The starting design was a 124-residue nanobody that sat against a largely helical face of putative cysteine-rich repeat secretory protein 14 (CRRSP14) from Arabidopsis thaliana. All structures and outcomes described here were computed, not measured.

Target sequence: LNMNNPYLYHKCSANQGEYKLGSLYKKSLDSGIQQLSKDNEVFRGGFVYMDHTDPNGTLRVYITFQCRGDIYGSHCRSCFATARAELFKRCPRDKAAIIWYDQCFLEFSSISTGGKINYDDNICIDTARARPNAKTHTGDDSVLEFLRLFENLTNIAVTKRNNFVKDVEKPALYAAGEKRFGNKKIYVMVQCTHDLTPRACVECVNHNVRQFQDCYEDKPVGLKKGARVLGRSCNFRFERYPFVNAKTSPNYLKF

Starting nanobody: QVQLQESGGGLVQAGGSLRLSCTTSGFTFSYYAFSWFRQAPGEEREFVGAISWSGENTDYADSVKGRFTISRDNAKNTFYLQMNSLKTEDTAVYYCAADREYYFWYGSSQYDYWGQGTQVTVSS

Predicted starting complex, target first:
Amino acid sequence: LNMNNPYLYHKCSANQGEYKLGSLYKKSLDSGIQQLSKDNEVFRGGFVYMDHTDPNGTLRVYITFQCRGDIYGSHCRSCFATARAELFKRCPRDKAAIIWYDQCFLEFSSISTGGKINYDDNICIDTARARPNAKTHTGDDSVLEFLRLFENLTNIAVTKRNNFVKDVEKPALYAAGEKRFGNKKIYVMVQCTHDLTPRACVECVNHNVRQFQDCYEDKPVGLKKGARVLGRSCNFRFERYPFVNAKTSPNYLKF
Amino acid sequence: QVQLQESGGGLVQAGGSLRLSCTTSGFTFSYYAFSWFRQAPGEEREFVGAISWSGENTDYADSVKGRFTISRDNAKNTFYLQMNSLKTEDTAVYYCAADREYYFWYGSSQYDYWGQGTQVTVSS
């Protein structure tokens, strides 16, 4: 397991406007973030969607935090602390912003985001196109193996509970696994924000995987080198090496 | 050229059964997921059920769950909708749809390929 938690990307959403230092919006945002930081259940479960308001109920801030599905407890809390500090540094005035790290993401917004797929901003990270070779062979024989693993993981994510988190019967909306073909292996992870329904998660990851193909001009070159697509409501990652802790990944699939 | 053609529609009494077929050509059938949608007059197209490219996963609208069954036959490039215990509310034009994606979609706007539709009428 790689213990690094690198920064991946952030977005300051100008379309929701800005807040002023000392404003009621900023006070409500800070109060909500502080309340989240003290809630041990968030870090035990790895997810929260919070609808937070000022004392008079006049301003609402919506906060979403999620750790990668194999990350719990102190590692999840450590990622939150890092994301919190960097998000406000990078987006100091925006009413809405998101930051992604390898092991978690943190988002706030002035409009409700809970339970709905947000298709905005699908972002390709650590892609093979950073070092493209247009003359390399495609991985045509690995496309079928990716499809089989992806379908199985999607089904696991939307049907199986997380057996590492007590008293949560809802499907994990996370799955990771590996599949061997010949002398090679592929590793895949899919994850949706835990506020989605199982059907919404299917829709989100399908859309997210379609974006993977749009990230590469010479398809399916990315399947040989790996790919990662971040979305606001779901993400997936494909690599030729392990990148999650199989021992803490619920329902991990060896295929 | 991709083609989808529904067949098997018709008039049936409430409580009866029908089996719809969607025959396909012009693509590699085994890489496609398929769905049935239906549309009553004046209504939008509504999801009925879907089957994944591998055939291992299906899902259905709540209004038809337990009464309708989707299956696929890769050897015949055909997928089916078995409709049992039909109700007058099932009266609609039924469309098959296909997409080159790895799973299936619930939203009709996500599908690129459609059949012409077949009318199912359930009389009381």
């Amino acid at each position: 397991l790689n213990m690094n938690n690198p920064y991946l990307y952030h977005k300051c959403s100008a379309n929701q406007g800005e807040y002023k230092l000392g404003s009621l919006y900023k006070k409500s945002l800070d109060s909500g973030i502080q309340q989240l930081s003290k809630d041990n259940e968030v870090f035990r479960g790895g997810f929260v969607y919070m609808d937070h308001t000022d004392p008079n109920g006049t301003l609402r801030v919506y906060i979403t935090f999620q750790c990668r599905g194999d990350i719990y407890g102190s590692h999840c809390r450590s990622c939150f602390a890092t994301a919190r500090a960097e998000l406000f540094k990078r987006c100091p005035r925006d009413k809405a912003a998101i930051i992604w790290y390898d092991q978690c993401f943190l988002e706030f917004s002035s409009i409700s985001t809970g339970g709905k797929i947000n298709y905005d901003d699908n972002i390709c990270i650590d892609t093979a196109r950073a070092r493209p070779n247009a003359k390399t062979h495609t991985g045509d024989d690995s496309v079928l193996e990716f499809l089989r693993l992806f379908e199985n993981l999607t089904n696991i994510a939307v049907t199986k509970r997380n057996n590492f988190v007590k008293d949560v019967e809802k499907p994990a909306l996370y799955a990771a696994g590996e599949k061997r073909f010949g002398n090679k292996k592929i590793y895949v992870m899919v994850q949706c924000t835990h506020d989605l329904t199982p059907r919404a998660c299917v829709e989100c990851v399908n859309h997210n995987v379609r974006q993977f193909q749009d990230c590469y001009e010479d398809k399916p070159v990315g399947l040989k080198k790996g790919a990662r697509v971040l979305g606001r409501s779901c993400n997936f990652r494909f690599e030729r090496y392990p990148f999650v802790n199989a021992k803490t990944s619920p329902n991990y699939l060896k295929f | 050229q991709v083609q989808l053609q529904e067949s098997g529609g018709g008039l049936v009494q409430a409580g009866g059964s029908l089996r719809l077929s969607c025959t396909t050509s012009g693509f590699t059938f085994s890489y496609y997921a398929f769905s049935w949608f239906r549309q009553a007059p004046g209504e939008e197209r509504e999801f009925v059920g879907a089957i994944s490219w591998s055939g291992e996963n299906t899902d259905y609208a709540d209004s038809v769950k337990g009464r309708f069954t989707i299956s696929r036959d890769n050897a015949k490039n055909t997928f089916y909708l078995q409709m049992n215990s039909l109700k007058t509310e099932d009266t609609a034009v039924y469309y098959c749809a296909a997409d080159r994606e790895y799973y299936f979609w619930y939203g009709s706007s996500q599908y690129d390929y459609w059949g012409q539709g077949t009318q199912v009428t359930v009389s009381s």

Residues are numbered sequentially along each chain, not by an antibody scheme. In the binder's CDR2, Ser52, Trp53, Ser54 and Asn57 hydrogen-bonded to target Glu151, while Asp59 formed a salt bridge with target Arg199. CDR3 supplied aromatic rings: Tyr102 lay on the target's Leu147, Phe150 and Val209, and Trp105 and Tyr106 covered its helix from Arg199 to Arg210. Binder Asp99 and Glu101 both paired with that arginine at 210.

In the first variant, Gln110His appeared inconsequential for predicted binding. Gln110, in CDR3, had only grazed target Glu203 and Arg210. Histidine hydrogen-bonded to Glu203, and target Lys219 gained a salt bridge to binder Glu101 but also came near the like-charged binder Arg100. These effects may have offset one another, and the starting design remained the running best.

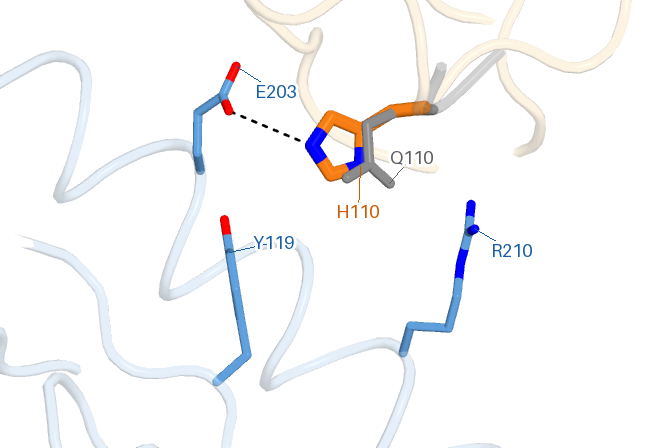
Gln110His near target Tyr119, Glu203 and Arg210, with the old side chain in gray, the new one in orange and target residues in blue. These views use one predicted model apiece and draw its polar contacts as dashes; some don't hold up in repeat predictions, and the text doesn't count them.

In a word, the prediction for Gln110Ser was worse. The variant could not be placed reliably, so no contacts explain the loss, though serine may simply have been too short to reach the target.

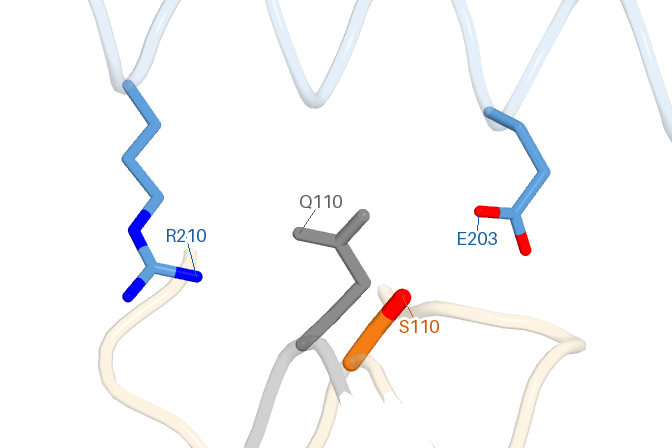
Gln110Ser beside target Glu203 and Arg210.

Ser52Lys, in CDR2, seemed to leave modelled affinity lower. The serine had hydrogen-bonded to target Glu151, and although lysine offered a complementary charge, no dependable pose emerged. A long side chain may not have fitted among the residues gathered around that glutamate.

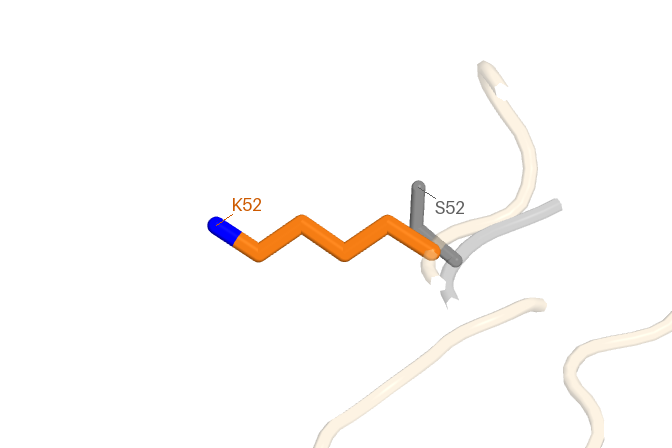
Ser52Lys, with the old binder laid onto the new pose and no target residue close enough to draw.

The computed verdict on Gln110Arg was improved binding. Where glutamine had skimmed the surface, arginine hydrogen-bonded to target Tyr119 and His207. Both it and binder Arg100 lay near the positive charge of target Arg210, but its reach and hydrogen-bond donors apparently outweighed any repulsion. This variant became the running best.

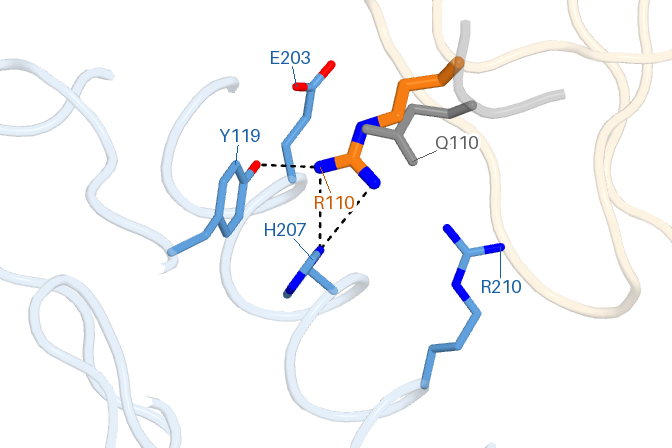
Gln110Arg among target Tyr119, Glu203, His207 and Arg210.

Calculations indicated that Tyr106Phe strongly disfavored complex formation. This CDR3 tyrosine had rested against target Arg199, Val202 and Glu203, with a backbone hydrogen bond to Glu203, whereas the variant found no convincing placement. Only a hydroxyl was removed, which suggests that a polar tip suited these charged surroundings, although no specific bond accounted for its importance.

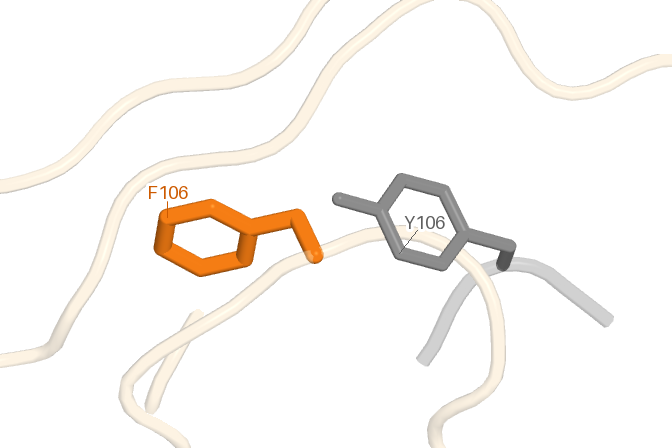
Tyr106Phe, with the old binder superposed on the new pose and no target residue within drawing range.

Arg110Leu appeared highly detrimental to predicted binding. Leucine's side chain could not supply the hydrogen bonds that arginine had made to target Tyr119 and His207, a plausible cause of the loss, though the new pose was too uncertain to interpret. Arg110 was kept.

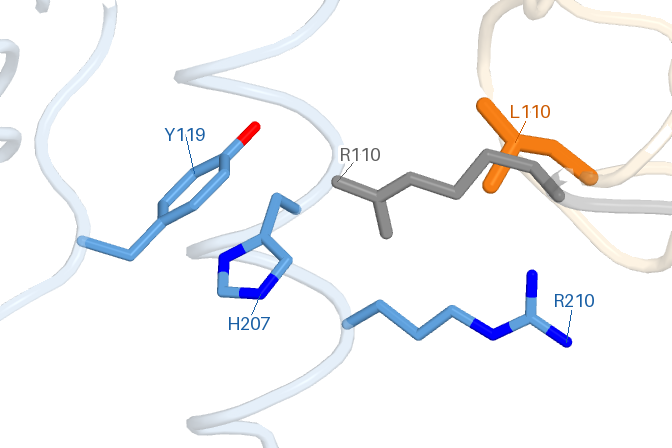
Arg110Leu with target Tyr119, His207 and Arg210.

Summed up in one word, the modelled result of Glu101Ala was better. In the running best, this CDR3 glutamate no longer held its original salt bridge or any steady target contact. Alanine brushed target Asn206 and Arg210, and binder Arg100 no longer sat close to Arg210. Removing an idle charge and easing that repulsion may both have helped. The swap was carried forward alongside Gln110Arg.

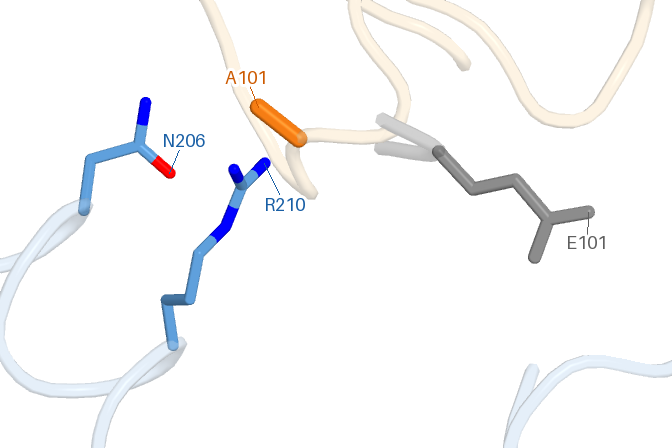
Glu101Ala near target Asn206 and Arg210, with the old binder laid onto the new pose.

Trp105Tyr seemed to leave computed affinity far lower. Tyrosine lay against target Glu203, Asn206 and His207, as tryptophan had, and even added a hydrogen bond to the His207 backbone. Elsewhere, however, binder Phe104 lost its backbone bond to target Asn206, while binder Tyr102 and Asn57 came away from target Phe150 and Asn155, respectively. Gains such as binder Tyr31 meeting target His137 did not compensate. The larger indole probably helped to seat the surrounding loops.

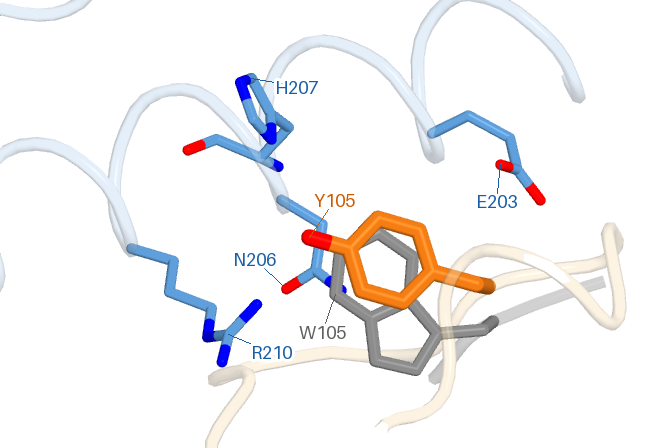
Trp105Tyr against target Glu203, Asn206, His207 and Arg210.

For Gly107Asp, also in CDR3, the predicted verdict was essentially unchanged binding. Aspartate preserved glycine's backbone hydrogen bond to target Glu203 and put a negative charge near that same residue, evidently at little net cost. The running best stayed as it was.

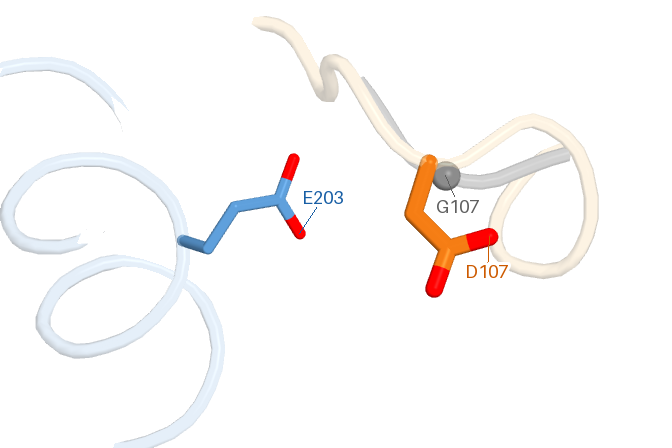
Gly107Asp beside target Glu203.

By calculation, Gly107Arg disfavored association with the target. Arginine retained the backbone bond and leaned against target Glu203, but formed no salt bridge despite the opposite charges. Meanwhile binder Tyr102 lost its packing against target Phe150, which may have been the greater effect.

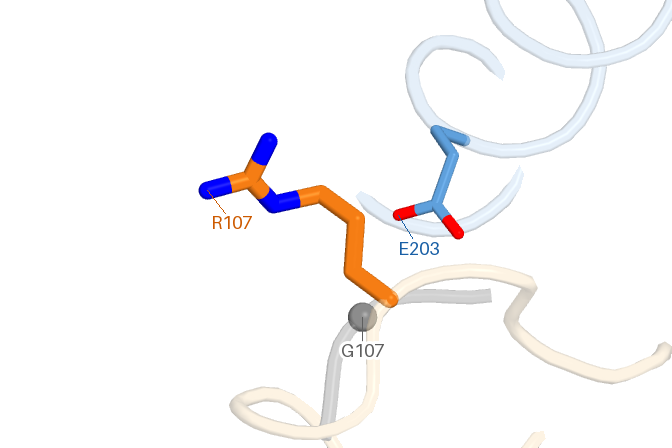
Gly107Arg beside target Glu203.

Gly107Glu appeared slightly beneficial to modelled binding. Glutamate kept the backbone bond and packed against target Glu203 in spite of their shared charge. It may have gained by adding packing that aspartate lacked without disturbing binder Tyr102 as arginine had; charge alone did not explain the order. The swap joined Gln110Arg and Glu101Ala in the running best.

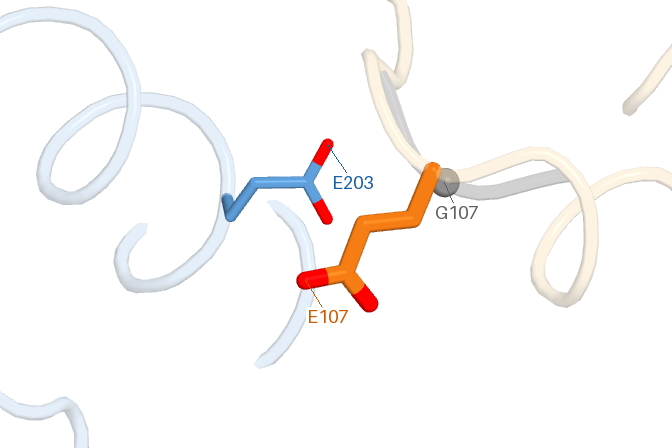
Gly107Glu beside target Glu203.

Put briefly, the prediction for Asp59Glu was far worse. The salt bridge from this CDR2 position to target Arg199 survived, but binder Tyr31 lost contact with target Leu144, and binder Tyr102 traded target Leu147 for Glu151. Binder Glu56 paired with target Arg148 while approaching the like-charged Glu151. The extra methylene may have shifted the binder, preserving the salt bridge at the expense of hydrophobic packing.

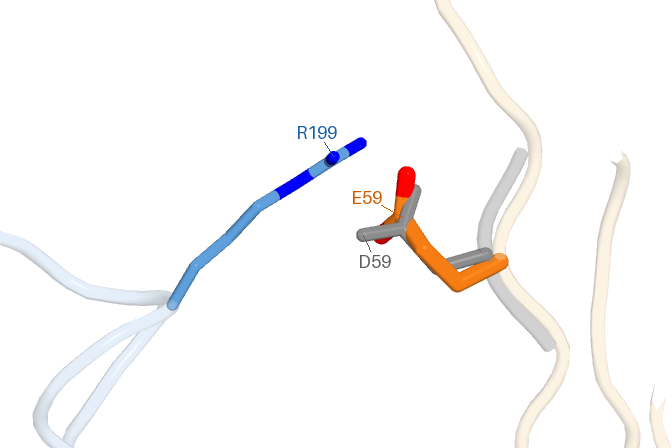
Asp59Glu with target Arg199.

Ser52His seemed to leave expected affinity much lower. In place of serine's hydrogen bond to target Glu151, there was no trustworthy arrangement to inspect. Taken with the lysine variant, this suggested that the position had room only for a small side chain.

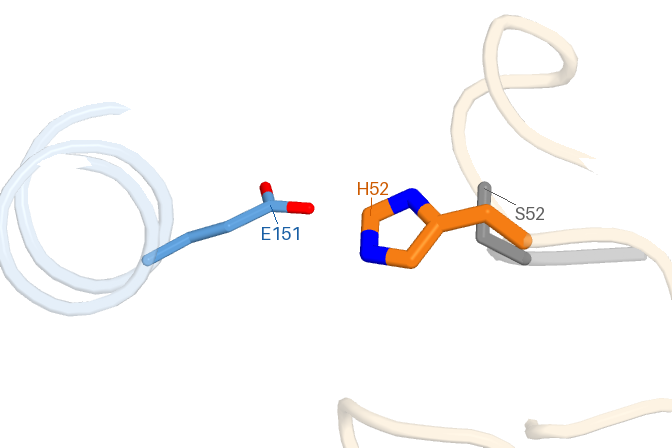
Ser52His near target Glu151, with the old binder laid onto the new pose.

The computed verdict on Tyr102Trp was reduced binding. Tryptophan kept the tyrosine's contacts with target Leu147, Phe150 and Val209 and extended to Phe146, Phe212 and Gln213. Among other shifts, however, binder Arg110 stopped packing against target His207. The bulkier ring may have unsettled the rest of CDR3, though the contacts gave no clear explanation.

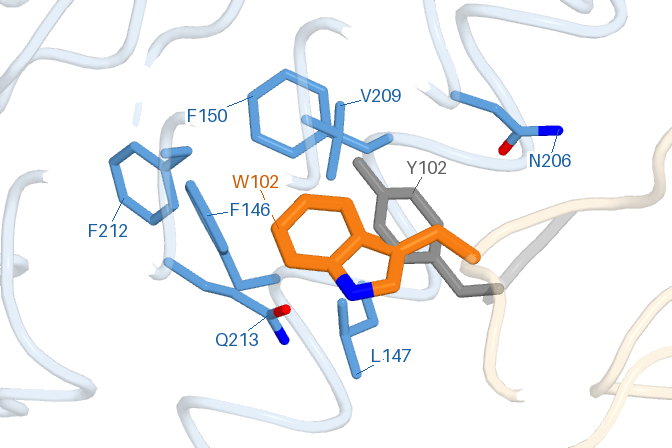
Tyr102Trp among target Phe146, Leu147, Phe150, Val209, Phe212 and Gln213.

The best design overall carried Glu101Ala, Gly107Glu and Gln110Arg. It was predicted to bind far better than the starting nanobody, and its interface was modelled with confidence.

Final nanobody: QVQLQESGGGLVQAGGSLRLSCTTSGFTFSYYAFSWFRQAPGEEREFVGAISWSGENTDYADSVKGRFTISRDNAKNTFYLQMNSLKTEDTAVYYCAADRAYYFWYESSRYDYWGQGTQVTVSS

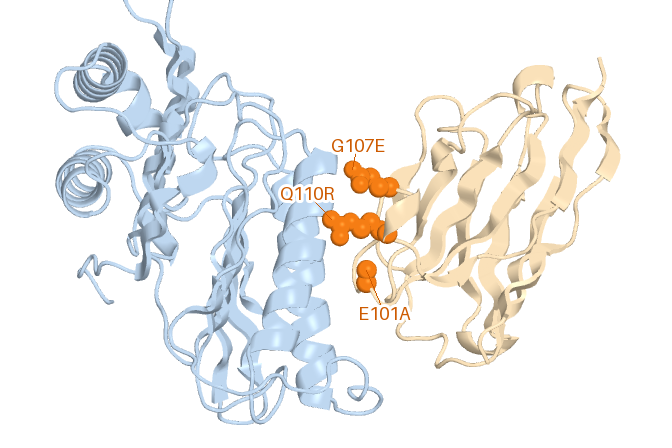
The whole final complex, with the target in pale blue, the binder in pale orange and the side chains that differ from the start as orange spheres.

Against this target, the predictions favored a binder that surrounded target Glu151 with hydrogen-bond donors, including a small serine at 52, and met target Arg199 with a short aspartate at 59. In CDR3 they favored Tyr102 on the hydrophobic patch, with Trp105 and Tyr106 along the helix bearing target Glu203. Position 110 did best with arginine, which in the final model reached target Tyr119 and His207 and formed a salt bridge with Glu203. Alongside it, alanine was preferred to an unpaired acid at 101, and glutamate held a slight edge at 107.

The predictions weighed against bulk at binder position 52, a longer acid at 59, arginine at 107, and serine or leucine at 110. They also disfavored each aromatic exchange tried at 102, 105 and 106, even where the swap looked conservative or added contacts.